# Side-chain changes in a nanobody against a Pseudomonas DUF1311 protein

Target, a DUF1311 domain-containing protein from the Pseudomonas aeruginosa group: MRRLFGLLFLCATANAAEPTFIQKLDGLAAQCAVDGSRKYTEAELALRDHGESSKQYKAALGDAYTAASSCVQVSLPKGRDALRSEALKSPNLKERLADAYAAWVGYMDWLKTPHSWADDGAQKSAYETARNRLQAEIDIQ

Starting nanobody, numbered sequentially like the target: QVQLVESGGGLVQAGGSLRLSCAASGFTISSGIFYWYRQAPGKEREWVAAIDVEVGFTEYADSVKGRFTISRDNAKNTVYLQMNSLKPEDTAVYYCYVYYDRGYWGQGTQVTVSA

The two are predicted to dock like this:
């Protein structure tokens, strides 16, 4: 049983709460953001240490894109399964759930390549907007 | 101007603890991903831990899982690395890293673990 991924820490209780739909999507995105950005950082170190024309840099850059893309590819079905399950539980939220999922897919695709954290890209902002609208709808239930 | 400043390094006996700080300035850490790296003499710089500050997602290198904890205090614009059960193999210069508009490294703080 996937013990409820998302938060890593040891949980002393056997009855830890199931993550919400939003928490599942955020956790999948954060994992890919962290893993992808780490690999791109290691490519940046290879650039610094070996130069732009080096085999080490070119290999590290390719490995980073492959790792980030693979994380997204593995995670997309998990997000779709979460959407299907949540829509069955909460039919009155189906449109907001689908909107958040669609924006999340765009955000996941955006995570395949490195981006400045100085500004949110359009895809990240769209996901955050859709996620916040979904949460507001949940809160008024 | 974006700056990262590490502190909290020092000399400690094996089994001891240290807490490293990475104070950020020139931007607010509310939505970044921060990393700790370390570099032992004669070795390449290696990843230790990461935090997505917005979501609170954390990840660790296998060699430090269960012993090290990364955390943040948004009000102080600071990321921490709590290092417990330290081993001589943990001896290194520890660096904080963020990619904001470009990559920024701190100056590093020396951690030395005596046998």
């Amino acid at each position: 049983m996937r013990r409820l991924f998302g938060l890593l820490f040891l949980c002393a209780t056997a009855n830890a709460a199931e993550p919400t739909f939003i928490q599942k999507l955020d956790g999948l995105a954060a994992q890919c953001a962290v893993d992808g950005s780490r690999k791109y950082t290691e490519a940046e170190l290879a650039l610094r240490d070996h130069g732009e024309s080096s085999k080490q840099y070119k290999a590290a850059l390719g490995d980073a894109y492959t790792a980030a893309s693979s994380c997204v590819q593995v995670s997309l079905p998990k997000g779709r399964d979460a959407l299907r399950s949540e829509a069955l539980k909460s039919p009155n939220l189906k449109e907001r759930l689908a909107d958040a999922y669609a924006a999340w897919v765009g955000y996941m695709d955006w995570l395949k390549t490195p981006h400045s954290w100085a500004d949110d890209g359009a895809q990240k902002s769209a996901y955050e907007t859709a996620r916040n609208r979904l949460q507001a709808e949940i809160d008024i239930q | 101007q974006v700056q990262l400043v590490e502190s909290g390094g020092g000399l400690v006996q094996a089994g001891g603890s240290l807490r490293l700080s990475c104070a950020a300035s020139g931007f607010t850490i509310s939505s970044g991903i921060f990393y700790w790296y370390r570099q032992a003499p004669g070795k390449e710089r290696e990843w230790v831990a990461a935090i997505d500050v917005e979501v609170g997602f954390t990840e660790y290198a296998d060699s430090v899982k269960g012993r090290f904890t990364i955390s943040r205090d948004n009000a102080k614009n600071t990321v921490y690395l709590q290092m417990n059960s330290l081993k001589p193999e943990d001896t290194a210069v520890y660096y904080c890293y963020v990619y904001y508009d470009r990559g920024y490294w701190g100056q590093g703080t020396q951690v030395t673990v005596s046998a």

All structures were computer models, and all effects on binding were predicted from them rather than measured.

## p.Tyr97Arg

The CDR3 change p.Tyr97Arg raised predicted affinity. The tyrosine had lain against target Thr41 and hydrogen-bonded to target Glu44. Arginine kept the packing, added a hydrogen bond to Thr41 and formed a salt bridge with Glu44. These polar gains apparently outweighed a lost backbone hydrogen bond from binder Tyr100 to target Ser116. The candidate became the baseline.

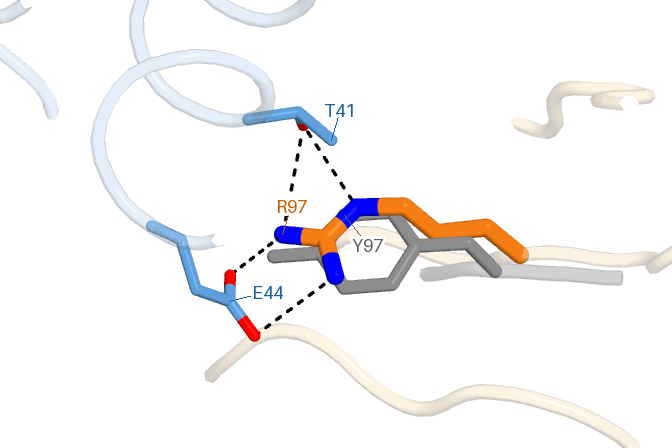
The p.Tyr97Arg change beside target Thr41 and Glu44, with the old side chain gray, the new one orange and target residues blue. Throughout, dashed lines are the polar contacts of just the one model drawn; the text goes by what most predictions agree on, which may be fewer bonds.

## p.Ser31Asn, p.Arg97Leu, p.Tyr99Leu and p.Tyr100Trp

With p.Ser31Asn in CDR1 and p.Arg97Leu, p.Tyr99Leu and p.Tyr100Trp in CDR3, the candidate scored below the baseline. Binder Leu97 rested on target Thr41 and Leu45 but could form neither of arginine's polar bonds. Binder Leu99 traded target Trp117 for Ser37 and Thr41, and binder Val55 lost target Asp26 and Ala30. Gains included backbone hydrogen bonds from binder Trp100 to target Trp117 and Ala118, though Asn31 only grazed Trp117. The gains apparently did not cover the losses.

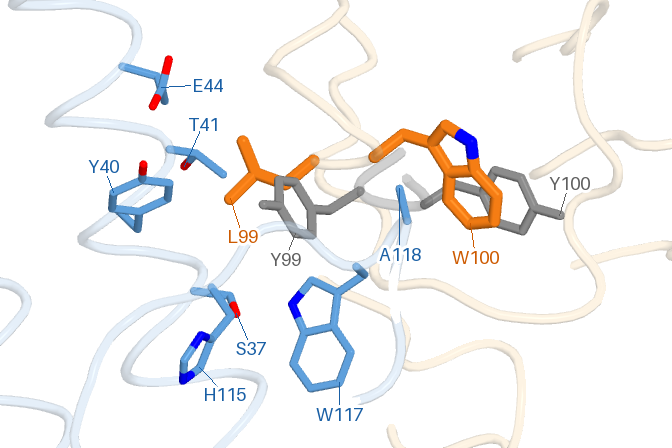
The p.Tyr99Leu and p.Tyr100Trp changes near target Ser37, Thr41, Trp117 and Ala118.

## p.Phe57Ile and p.Tyr100Phe

Predicted binding was much weaker after p.Phe57Ile in CDR2 and p.Tyr100Phe, and the nanobody could not be placed reliably. Binder Phe57 had covered target Ala30, Gln31 and Val34, whereas Tyr100 had no persistent contact. Losing a flat ring from that helical surface was therefore the likelier cause.

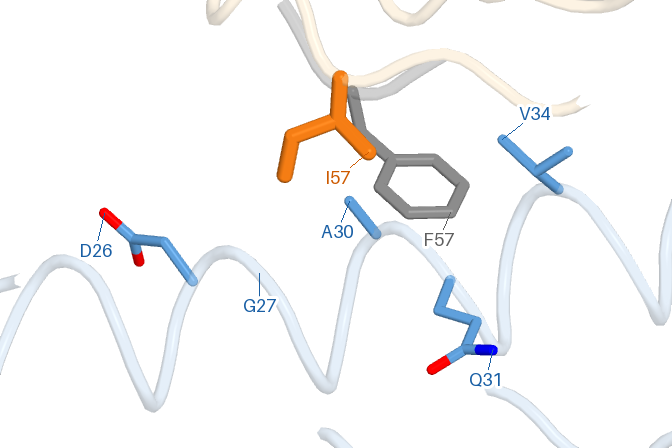
The p.Phe57Ile change, overlaid on the baseline pose, near target Ala30, Gln31 and Val34.

## p.Ala50Ile, p.Glu54Asp, p.Tyr100Val and p.Asp101Trp

Combining p.Ala50Ile and p.Glu54Asp in CDR2 with p.Tyr100Val and p.Asp101Trp in CDR3 was predicted to be very harmful. No dependable pose emerged. Binder Ala50 had skimmed target Val34, and Asp101 the Ser116–Ala118 loop, so larger residues may have crowded these sites. The candidate also shortened binder Glu54, which had formed a salt bridge with target Lys124.

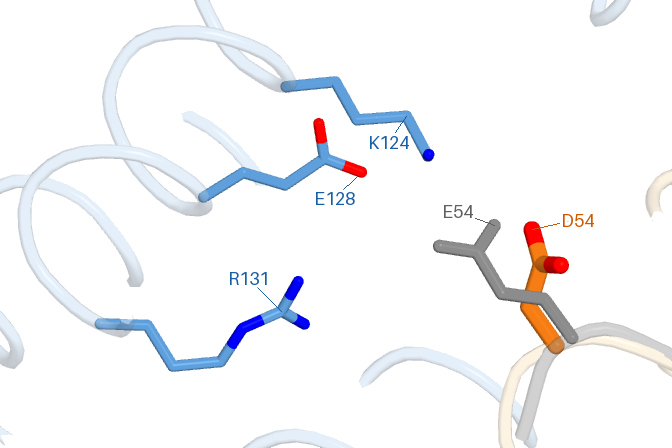
The p.Glu54Asp change, overlaid on the baseline pose, near target Lys124, Glu128 and Arg131.

## p.Phe57Lys and p.Tyr100Glu

Predicted affinity fell sharply with p.Phe57Lys and p.Tyr100Glu, leaving the binding arrangement uncertain. A flexible, charged lysine was probably a poor cover for nonpolar target Ala30 and Val34, although a penalty from the new acid at binder position 100 could not be excluded.

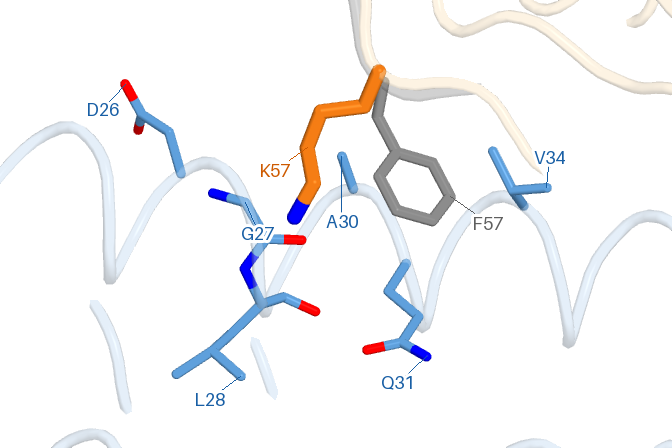
The p.Phe57Lys change, overlaid on the baseline pose, near target Ala30, Gln31 and Val34.

## p.Ala50Trp, p.Phe57Leu, p.Arg97Met and p.Asp101Tyr

The candidate carrying p.Ala50Trp, p.Phe57Leu, p.Arg97Met and p.Asp101Tyr scored far below the baseline and lacked a trustworthy pose. It removed both the ring over target Val34 and the charge that paired with target Glu44, while adding bulk at two lightly touching positions. Any of these could have contributed.

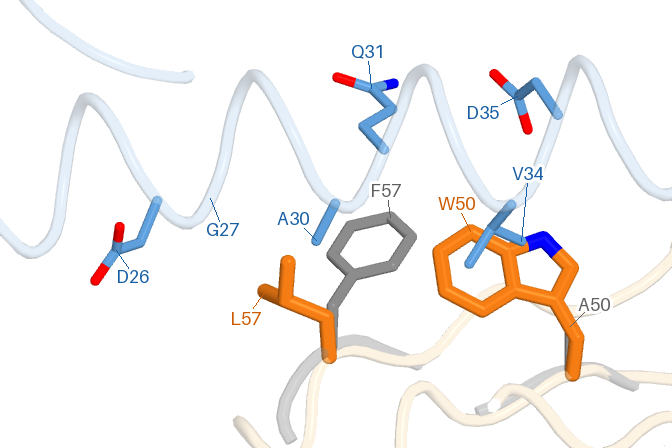
The p.Phe57Leu and p.Ala50Trp changes, overlaid on the baseline pose, near target Ala30, Gln31 and Val34.

## p.Phe57Tyr and p.Asp101Gly

Together, p.Phe57Tyr and p.Asp101Gly were predicted to be helpful, and both were carried forward. Binder Tyr57 preserved the ring's packing on target Ala30, Gln31 and Val34. Gly101, like the aspartate before it, only brushed target Trp117 and Ala118. These similar contacts did not explain the gain, though removing an acid near a loop containing target Asp119 and Asp120 may have helped.

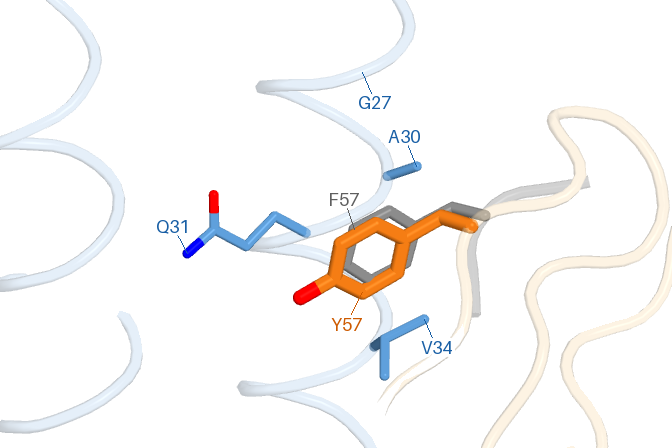
The p.Phe57Tyr change beside target Ala30, Gln31 and Val34.

## p.Tyr57Ser and p.Gly101Leu

After p.Tyr57Ser and p.Gly101Leu, predicted binding was far weaker, with no convincing placement of the nanobody. Serine was presumably too small to cover the target's Ala30–Val34 patch, and leucine may have obstructed the approach to target Trp117 and Ala118.

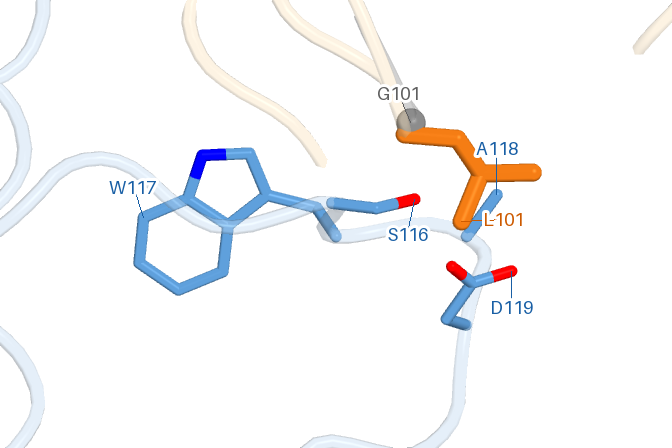
The p.Gly101Leu change, overlaid on the baseline pose, beside target Ser116 to Asp119.

## p.Gly32Arg, p.Asp52His, p.Arg97Tyr and p.Tyr99Ile

Predicted affinity rose with p.Gly32Arg in CDR1, p.Asp52His in CDR2, p.Arg97Tyr and p.Tyr99Ile, making this candidate the baseline. Binder Arg32 formed a salt bridge with target Asp119, where glycine had made no lasting contact. Binder His52 extended that position's packing from target Ala30 to Val34.

The other changes gave up contacts. Binder Tyr97 kept the packing and hydrogen bond with target Thr41 but lacked the salt bridge to target Glu44. Binder Tyr99 had engaged target Ser37, His115 and Trp117, whereas Ile99 merely skimmed Ser37, Thr41 and Ser116. No single change could be credited.

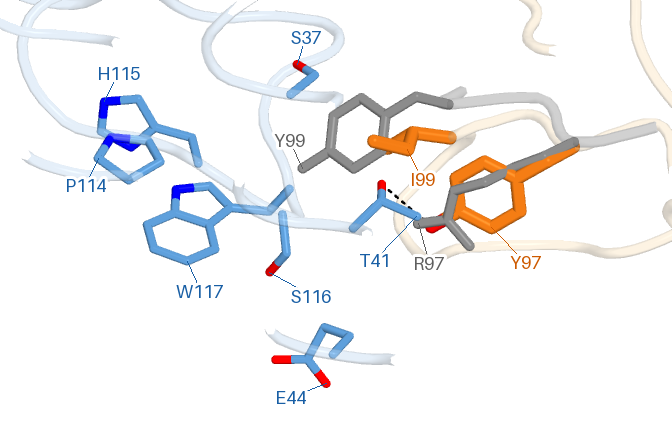
The p.Tyr99Ile and p.Arg97Tyr changes near target Ser37, Thr41, Glu44, His115 and Trp117.

## p.Arg32His

On its own, p.Arg32His was predicted to be harmless, scoring about level with the baseline. Histidine lost both the packing and the salt bridge with target Asp119, suggesting that this pairing contributed little net benefit, perhaps because water competes for such charges. The baseline kept arginine.

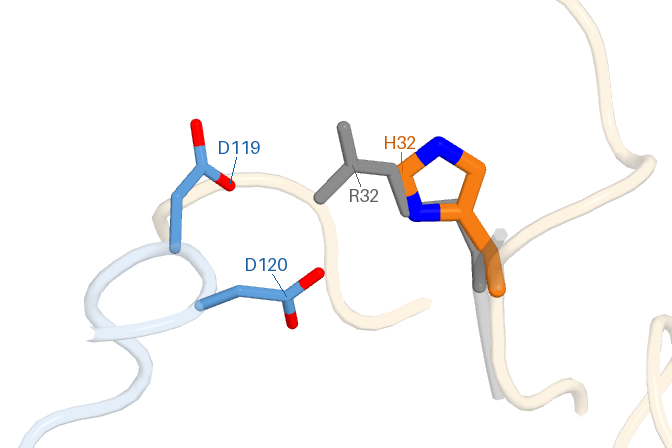
The p.Arg32His change near target Asp119 and Asp120.

## p.Arg32Gly, p.Glu54Asp, p.Tyr57Phe and p.Ile99Tyr

A steep fall in predicted affinity followed p.Arg32Gly, p.Glu54Asp, p.Tyr57Phe and p.Ile99Tyr. Binder Gly32 lost target Asp119, as histidine had done without penalty. Binder Asp54 paired with target Lys124 instead of Arg131 and stayed near the like-charged Glu128. Binder Phe57 retained the ring's contacts, and Tyr99 leaned on target Trp117. These modest differences did not account for the size of the drop.

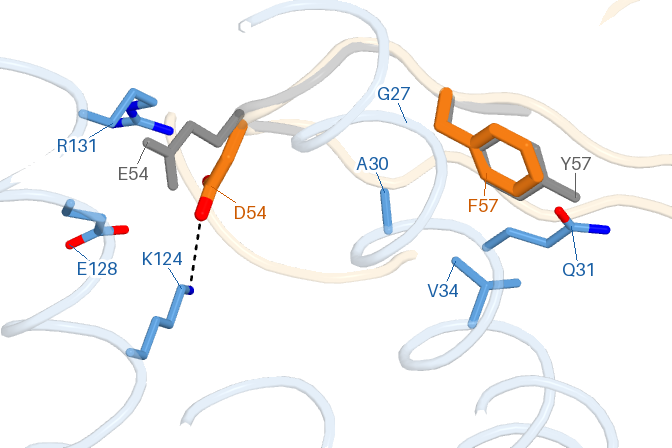
The p.Tyr57Phe and p.Glu54Asp changes near target Ala30, Val34, Lys124, Glu128 and Arg131.

## p.Tyr35Trp and p.Tyr97Leu

The pair p.Tyr35Trp in CDR1 and p.Tyr97Leu was predicted to be harmful. Binder Trp35 still lay against target Ser37 and Arg38 but lost tyrosine's hydrogen bonds to the backbone of Val34 and Arg38. Binder Leu97 likewise touched target Thr41 without hydrogen-bonding to it. Packing alone seemed insufficient to replace the two hydroxyl groups.

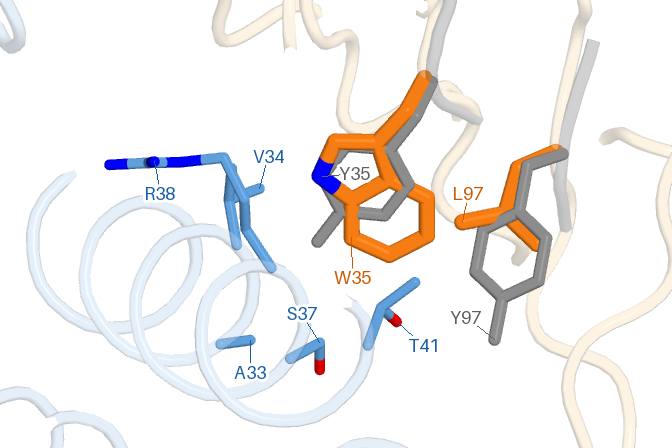
The p.Tyr35Trp and p.Tyr97Leu changes beside target Val34, Ser37, Arg38 and Thr41.

## p.Ser31Met, p.Arg32Asp, p.Glu59Tyr and p.Ile99Tyr

With p.Ser31Met, p.Arg32Asp, p.Glu59Tyr in CDR2 and p.Ile99Tyr, the candidate scored far below the baseline, and its pose was unresolved. An acid at binder position 32 may have been repelled by target Asp119. Replacing binder Glu59 removed a like charge near target Asp35, but any benefit was hidden. Binder positions 31 and 99, both enlarged here, had made only marginal contacts.

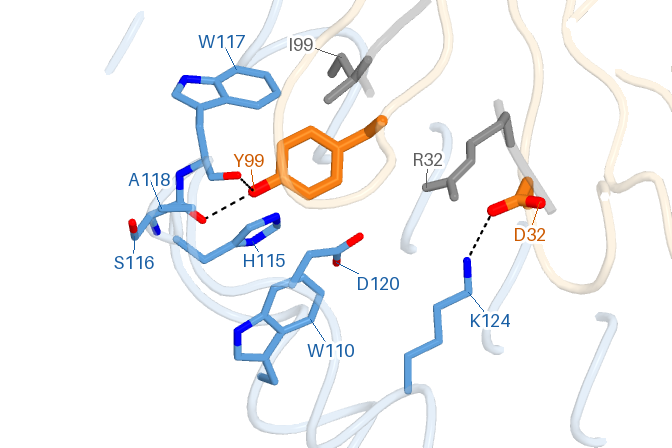
The p.Ile99Tyr and p.Arg32Asp changes near target His115, Trp117, Asp120 and Lys124.

## p.Val55Ala and p.Gly101Leu

Predicted binding was weaker with p.Val55Ala in CDR2 and p.Gly101Leu. The smaller Ala55 hardly reached target Asp26 and Ala30, against which valine had nestled. Binder Leu101 lost glycine's backbone hydrogen bond to target Asp119 and only grazed Ala118. The pose also shifted: binder Tyr35 exchanged packing on target Ser37 for a hydrogen bond, and binder Tyr37 lost target Thr41. Either change could have driven the loss.

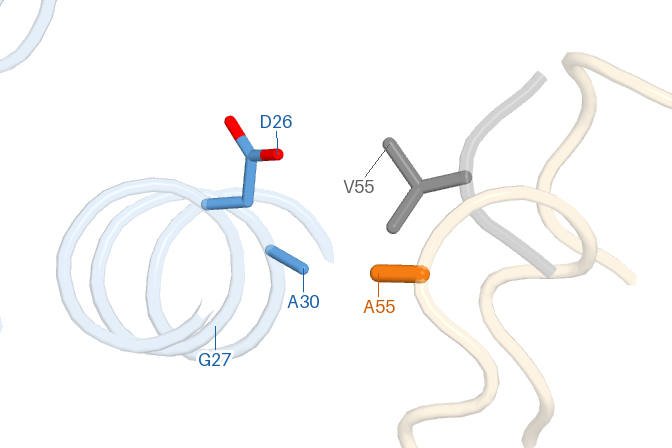
The p.Val55Ala change beside target Asp26, Gly27 and Ala30.

## p.Ser31Tyr and p.Tyr100Asn

Predicted affinity was essentially unchanged by p.Ser31Tyr and p.Tyr100Asn, and neither was kept. Binder Tyr31 brushed target Lys124 just as serine had, while Asn100 gave up a faint contact with target Asp119. Binder Tyr37 also lost its packing on target Thr41. Both altered positions appeared peripheral.

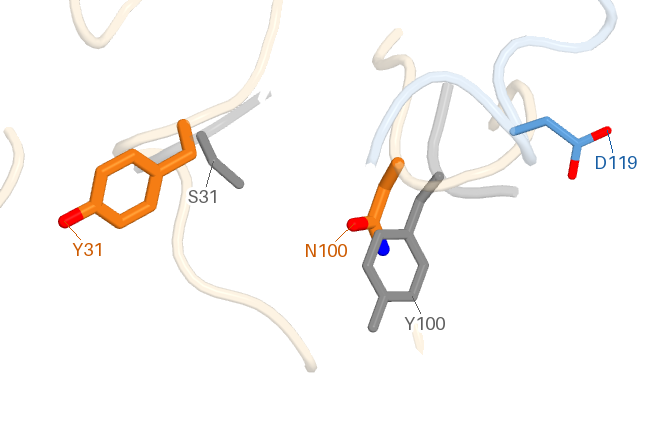
The p.Ser31Tyr and p.Tyr100Asn changes near target Asp119.

## Overall best design

The best design carried p.Gly32Arg, p.Asp52His, p.Phe57Tyr, p.Tyr99Ile and p.Asp101Gly, with position 97 returned to tyrosine. It scored far above the starting nanobody, and its interface was modelled with confidence.

Final sequence: QVQLVESGGGLVQAGGSLRLSCAASGFTISSRIFYWYRQAPGKEREWVAAIHVEVGYTEYADSVKGRFTISRDNAKNTVYLQMNSLKPEDTAVYYCYVIYGRGYWGQGTQVTVSA

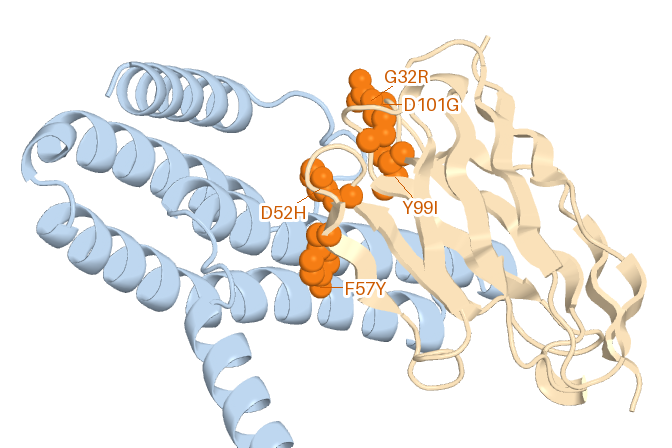
The whole final complex, with the target pale blue, the binder pale orange and side chains differing from the start as orange spheres.

## What the predictions favored

The modelled interface centered on the target helix from Asp26 to Leu45. The predictions favored an aromatic ring at binder position 57, over target Ala30, Gln31 and Val34, with binder Ile33, His52 and Val55 packing nearby. Every non-aromatic replacement at 57 came with a large loss, although always alongside other changes.

Farther along the helix, they favored side chains that both packed and hydrogen-bonded: binder Tyr35 at target Val34 and Arg38, and tyrosine or arginine at binder position 97 against target Thr41. Arginine, which also paired with target Glu44, scored higher in the only direct comparison. Binder framework residues Tyr37, Arg45, Trp47 and Trp105 covered target Arg38 to Leu45 but were never varied.

At the edges, the favored design had binder Gly101 against target Asp119, a compact Ile99, and Glu54 reaching target Arg131. Arginine and histidine served about equally at binder position 32, and positions 31 and 100 appeared tolerant. On evidence from combined changes, the features to avoid were bulk at binder positions 50 and 101, an acid at 32, shorter side chains at 54 and 55, and loss of hydrogen bonding at 35 and 97.